Student: What is the target, and what is its site like?

Tutor: It is NADH ubiquinone oxidoreductase from Pseudomonadota, possibly one domain of it. The site is a largely hydrophobic loop with charged residues nearby.

Student: Here is the target: MKQNIFSLGLAGTLMMHCASGFADDLLIDDFSDDASSRWEFIADGVMGGVSYGSVQFNHVEKNDVMILSGTVSTENNGGFIQARRALSVDKTRDYQGIMLTVKGNGEEYFLHLRSFWTLLPWQYYQAGFKTDSNWKEVAIPFSAFKPSSRVLPKNIASKDVESLGVVAFGRDHEASITITDIRLY

And here is the starting 68-residue minibinder: GIDWEAALKDPQFRGNMRRFLEVMRERGYTREQVYEYLLEQIEAAKDEIPEEDRAGMREFYRRMVFEL

In silico complex, binder last:
């Protein structure tokens, strides 16, 4: 007698408490204080890859920021660098997505989300966004995140998220992205 | 490919598996049912997972599910 992965706490019956029109954003990180203790740099070495880089925390243009930079190489079946942190979301609230305030070097970057059921390094939910050299807000709804494999549940909700990664991925390129704010909305 | 022996010792993968097993136990699944489920996931995705990685993944799951 087997239950499929759909029973792992994914939405069945929604308690549709209509938002009363005033949903407060929840700050995930503004990179103040001891931000380096919250974020971990990870590269594709676990898969044999050769990408390299760093995550740095600075004060730039009146804001505390996180900077992800490095060289992404697809050699040896690799192709990523990332900054990742644990995330604990209020289970009693439904959020629509993740908002970032970013600037970069014109490359596309990605968010990775993980849950209790994403057991392996290549299991995650991914959504991409473009950058340019000016600060901009990027809003990414949870519905835009796609599972990395069809064995994962198709959807992930805010209550299921256990970590958030900012990722340079998928092709040979130089990564340079600066973030000053990440929120749930 | 994947260094499954390193993965078996990795605190993060062990922690991920331990949490997963805890949630599944709370939902009433036996370790045998959990292992069977994970094997079904590998089979369902066999066109995405090279043969050599499938064998390693089965052994990784077996060790984790029954030894943690």
């Amino acid at each position: 007698m087997k239950q499929n992965i759909f029973s792992l706490g994914l939405a069945g019956t929604l308690m549709m408490h209509c938002a009363s029109g005033f949903a407060d954003d929840l700050l995930i990180d503004d990179f103040s204080d001891d931000a380096s203790s919250r974020w971990e740099f990870i590269a594709d070495g676990v898969m044999g890859g050769v990408s390299y880089g760093s995550v740095q925390f600075n004060h730039v243009e009146k804001n505390d920021v996180m900077i992800l930079s490095g060289t992404v190489s697809t050699e040896n079946n690799g192709g990523f660098i990332q900054a990742r942190r644990a995330l604990s979301v209020d289970k009693t609230r439904d959020y629509q997505g993740i908002m970032l305030t970013v600037k970069g070097n014109g490359e596309e970057y990605f968010l990775h989300l993980r849950s209790f059921w994403t057991l392996l390094p290549w299991q995650y939910y991914q959504a991409g966004f473009k950058t340019d050299s000016n600060w901009k807000e990027v809003a990414i709804p949870f519905s835009a995140f796609k599972p990395s494999s069809r064995v994962l549940p198709k959807n992930i909700a805010s209550k299921d998220v256990e970590s958030l990664g900012v990722v340079a991925f998928g092709r040979d390129h130089e990564a340079s992205i600066t973030i000053t704010d990440i929120r749930l909305y | 490919g994947i260094d499954w022996e390193a993965a078996l010792k990795d605190p993060q993968f062990r922690g991920n598996m331990r949490r997963f097993l805890e949630v599944m136990r709370e939902r009433g699944y036996t370790r045998e049912q959990v292992y069977e489920y994970l094997l079904e996931q590998i089979e369902a995705a066999k066109d995405e997972i090279p043969e050599e990685d499938r064998a390693g993944m089965r052994e990784f799951y077996r060790r984790m599910v029954f030894e943690l």

Tutor: None of these binders has been made or tested; structures and outcomes alike are computed. Each round makes one mutation in the template, the best design so far.

Student: True or false: with M57V, the binder is predicted to bind less well than the starting design.

Tutor: False; predicted binding is far better, and this becomes the template. In helix 4, Val57 rests against target Leu120 and Trp122, as methionine does. But the pose shifts: binder Ile2, Leu38 and Ile49 gain contacts with target Met47, Leu119 and Trp122, respectively, while binder Tyr37 leaves target Ile5. The shorter side chain may let the surfaces settle together.

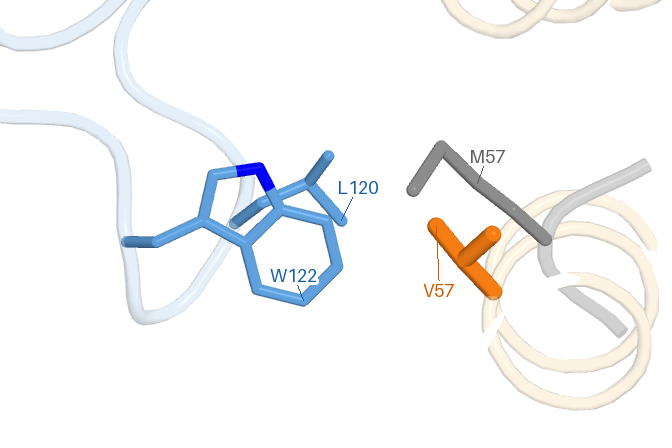
M57V beside target Leu120 and Trp122, with the old side chain gray, the new one orange and target residues blue. Only one of the repeated predictions is pictured each time, with dashes for its possible hydrogen bonds; the text follows the consensus of the predictions, so the two can differ.

Student: Any binding benefit from D3L?

Tutor: None. It's a large predicted liability. The binder's loop residue Asp3 only grazes target Val46, whereas leucine lies against Met47 and Trp122. However, binder Ile2 and Trp4 both lose Trp122, so leucine may be displacing useful neighbors.

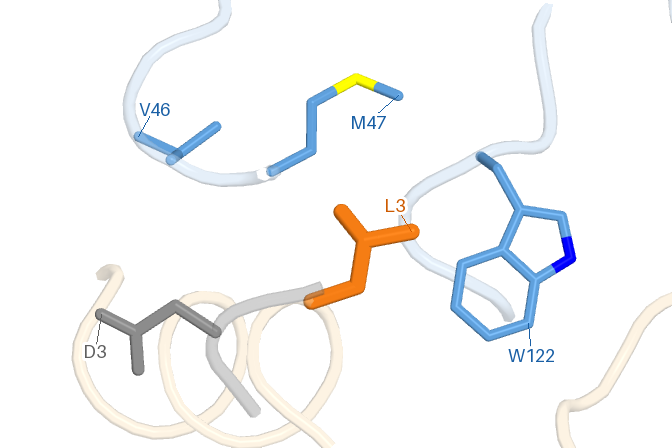
D3L with target Val46, Met47 and Trp122.

Student: Is G1E expected to enhance or reduce affinity?

Tutor: It's expected to do neither, so the template stays. At the binder's tip, Gly1 hardly reaches target Val46 and Met47. Glutamate forms a backbone-to-backbone hydrogen bond with Met47, which may be worth little at a flexible chain end.

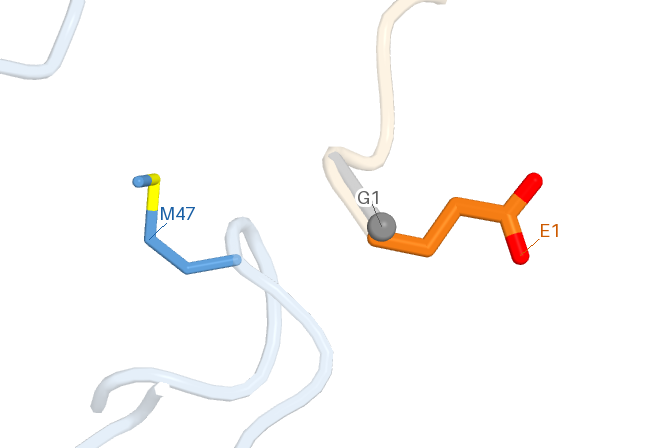
G1E with target Met47.

Student: Real talk, is I2Y bad news for binding?

Tutor: No, good news: predicted binding rises, and Tyr2 joins the template. In the binder's opening loop, isoleucine touches target Met47 and Trp122; tyrosine covers Val46, Met47 and Pro121. Binder Trp4 also gains Pro121. The broad ring probably suits this nonpolar patch.

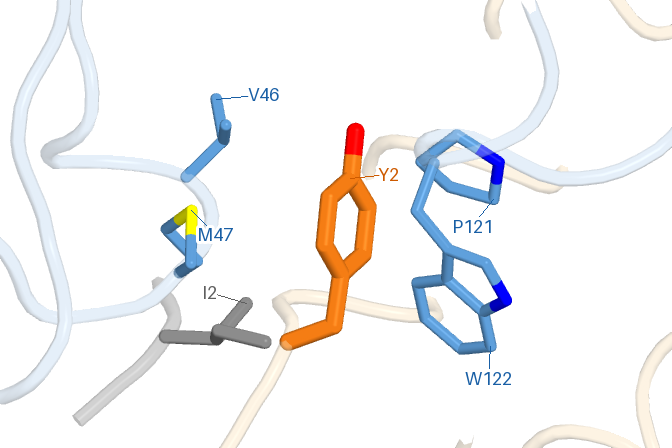
I2Y with target Val46, Met47, Pro121 and Trp122.

Student: Where does A45V stand relative to the template?

Tutor: Level in predicted binding, so it isn't kept. Ala45 in helix 3 already meets target Val151. Valine reaches Arg150 too, but that extra contact apparently adds little.

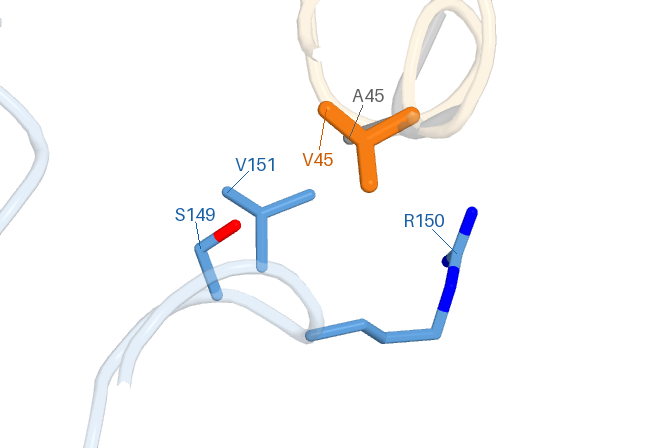
A45V with target Ser149, Arg150 and Val151.

Student: True or false: with L38G, the binder no longer binds as well as the template.

Tutor: True, it is predicted to bind less well. Leu38 in helix 3 leans on target Leu119, while glycine makes no lasting contact. Binder Tyr61 also loses target Leu119 and Leu120. Glycine probably leaves a hydrophobic gap and may loosen the helix.

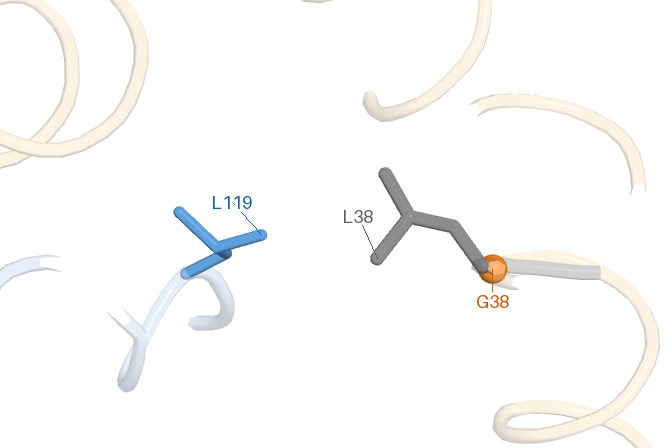
L38G with target Leu119.

Student: Any binding benefit from L38M?

Tutor: None; the predicted cost is large. Leucine sits against target Leu119, but the methionine variant cannot be placed reliably, so contacts can't explain the loss. Both substitutions together suggest that leucine's particular shape matters.

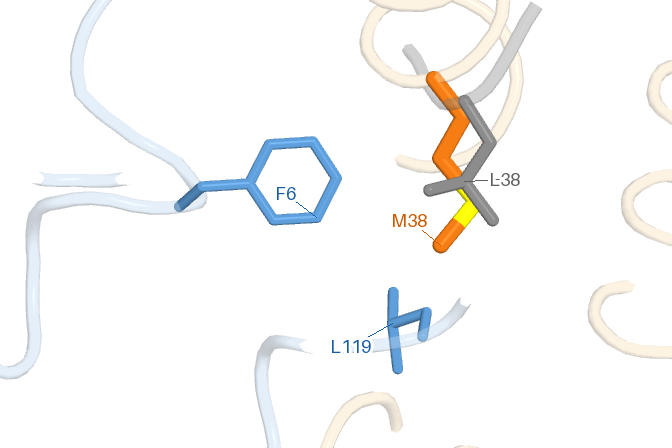
L38M with target Phe6 and Leu119.

Student: Should we expect Y61N to raise or lower affinity?

Tutor: Neither is expected, and Tyr61 stays. From helix 4, its ring contacts target Leu119 and Leu120, while asparagine just brushes Leu120. Those ring contacts seem dispensable.

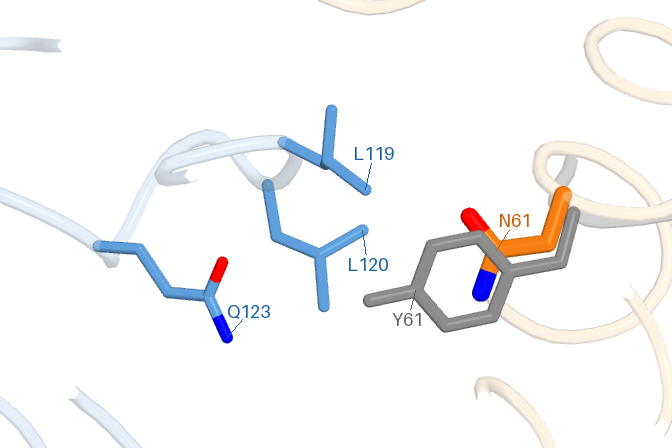
Y61N with target Leu119, Leu120 and Gln123.

Student: Frankly, is F60Y bad news for binding?

Tutor: No, the prediction is neutral, leaving the template unchanged. Either ring in helix 4 rests on target Leu120. Tyrosine adds a hydrogen bond to the target's Leu119 backbone, perhaps only repaying the cost of taking its hydroxyl out of water.

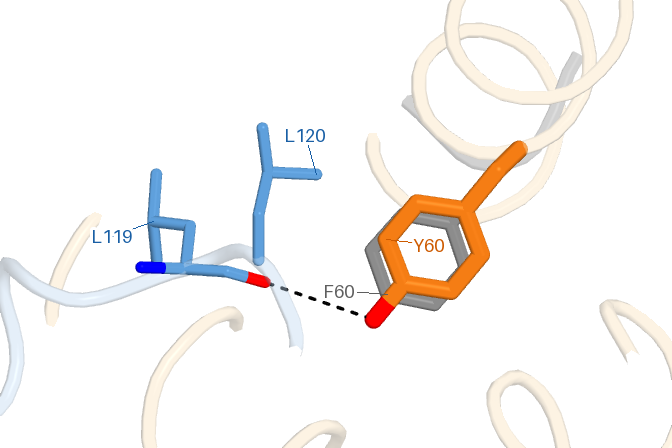
F60Y with target Leu119 and Leu120.

Student: Where does N16W stand against the template?

Tutor: Far behind in predicted binding. Asn16 in helix 2 hydrogen-bonds to the target's Ser115 backbone and touches Phe116. Tryptophan instead bonds to the Phe116 backbone and contacts Leu119 and Glu162. Meanwhile binder Tyr2, Phe13 and Met17 lose target Met47, Leu120 and Leu119, respectively, suggesting that its bulk disrupts the surrounding fit.

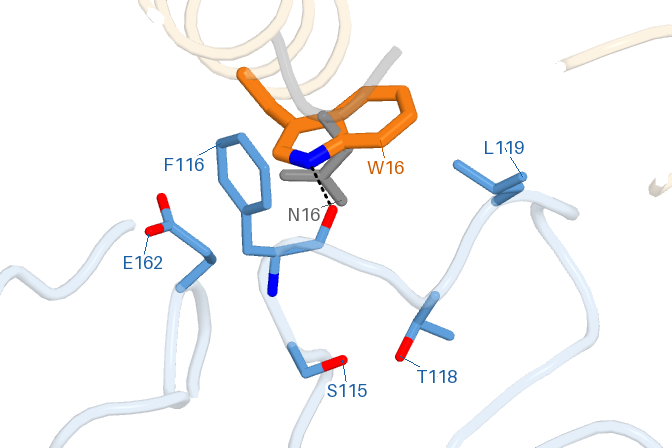
N16W with target Ser115, Phe116, Thr118, Leu119 and Glu162.

Student: True or false: N16Q binds less well than the template.

Tutor: True, and by a wide predicted margin. Glutamine keeps the bond to target Ser115 and adds others to Arg114 and Thr118, but gives up Phe116. Binder Phe13, Arg19 and Gln41 also lose target Leu120, Phe116 and Val151, respectively. As with tryptophan, a larger side chain seems to unsettle the packing despite new hydrogen bonds.

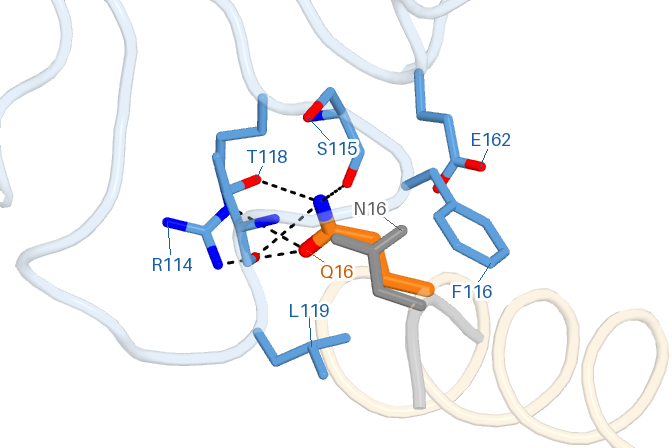
N16Q with target Arg114, Ser115, Phe116, Thr118, Leu119 and Glu162.

Student: Does binding benefit from Q12E?

Tutor: Yes, there's a predicted benefit, and Glu12 enters the template. Gln12 in helix 2 lies along target Arg84. Glutamate keeps that contact, adding a salt bridge to Arg84 and a hydrogen bond to target Ser163. It probably helps by supplying a complementary charge with almost no change in shape.

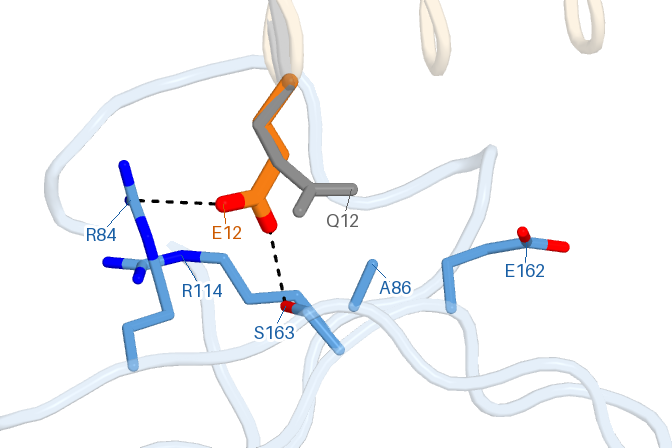
Q12E with target Arg84, Ala86, Arg114, Glu162 and Ser163.

Student: Is F13L expected to be affinity-enhancing or affinity-reducing?

Tutor: Expected to be neither, so Phe13 remains. This helix 2 ring spans target Leu119, Leu120 and Pro121. Leucine retains Leu120 and Pro121, which appears to be enough.

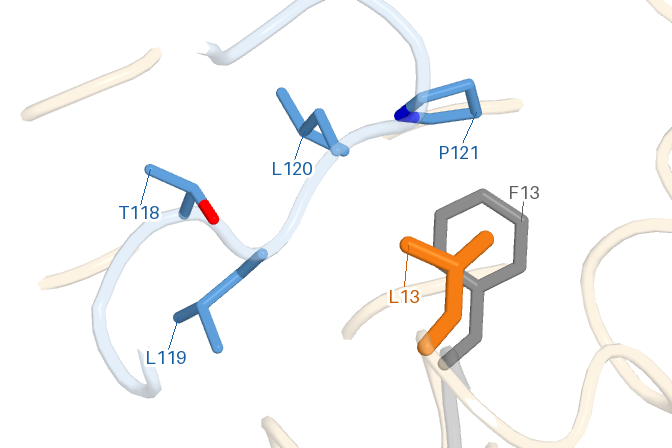
F13L with target Thr118, Leu119, Leu120 and Pro121.

Student: Plainly, is A44I bad news for binding?

Tutor: No, it's predicted to be neutral and isn't carried forward. Both residues make a backbone hydrogen bond from helix 3 to target Arg150. Isoleucine adds contact with target Val151, and binder Pro50 gains target Trp122, but binder Glu48 loses its packing against Arg150. These changes may cancel.

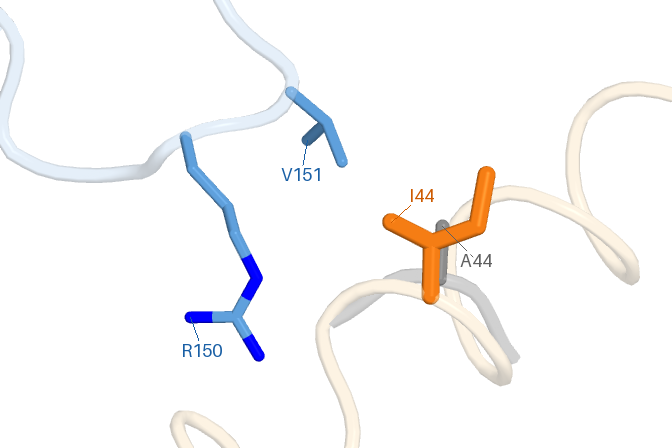
A44I with target Arg150 and Val151.

Student: How does E48R compare with the template?

Tutor: Its modelled binding falls far behind. Glu48 in helix 3 hydrogen-bonds to target Ser149 and the Arg150 backbone, and forms a salt bridge with Arg150. With arginine, the binder adopts a different pose, placing that residue by target Phe116, Asp160 and Glu162, close to the like-charged Lys91. Repulsion from Arg150 plausibly drives the move.

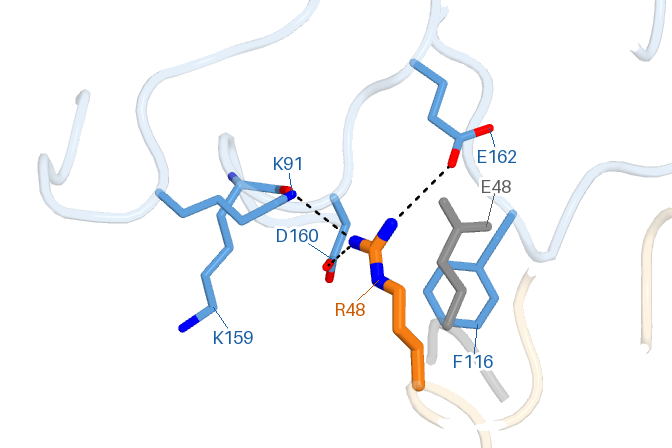
E48R, with the old binder laid onto the new pose, beside target Lys91, Phe116, Lys159, Asp160 and Glu162.

Student: Which design is best overall?

Tutor: The one combining M57V, I2Y and Q12E. Its interface is confidently modelled, and it is predicted to bind far better than the start: GYDWEAALKDPEFRGNMRRFLEVMRERGYTREQVYEYLLEQIEAAKDEIPEEDRAGVREFYRRMVFEL

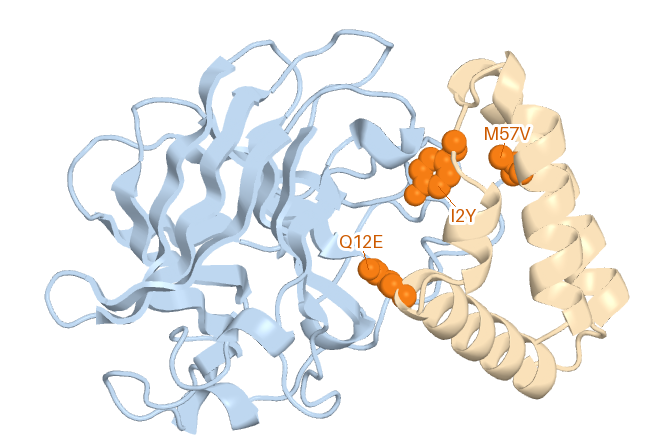
The final complex, with the target pale blue, the binder pale orange and side chains that differ from the start as orange spheres.

Student: So what does this target want from a binder?

Tutor: The predictions favor closely fitted hydrophobic groups around the target's Leu119 to Trp122 stretch: compact valine at binder position 57, leucine at 38, and tyrosine at 2, which also reaches target Val46 and Met47. They favor a short asparagine at 16 against the target's Ser115 backbone, and glutamates at 12 and 48 facing target Arg84 and Arg150.

Binder positions 1, 13, 44, 45, 60 and 61 tolerate the mutations tried, without gain. The predictions argue against leucine at 3, larger residues at 16, glycine or methionine at 38, and a positive charge at 48. Weigh each new contact against those it displaces.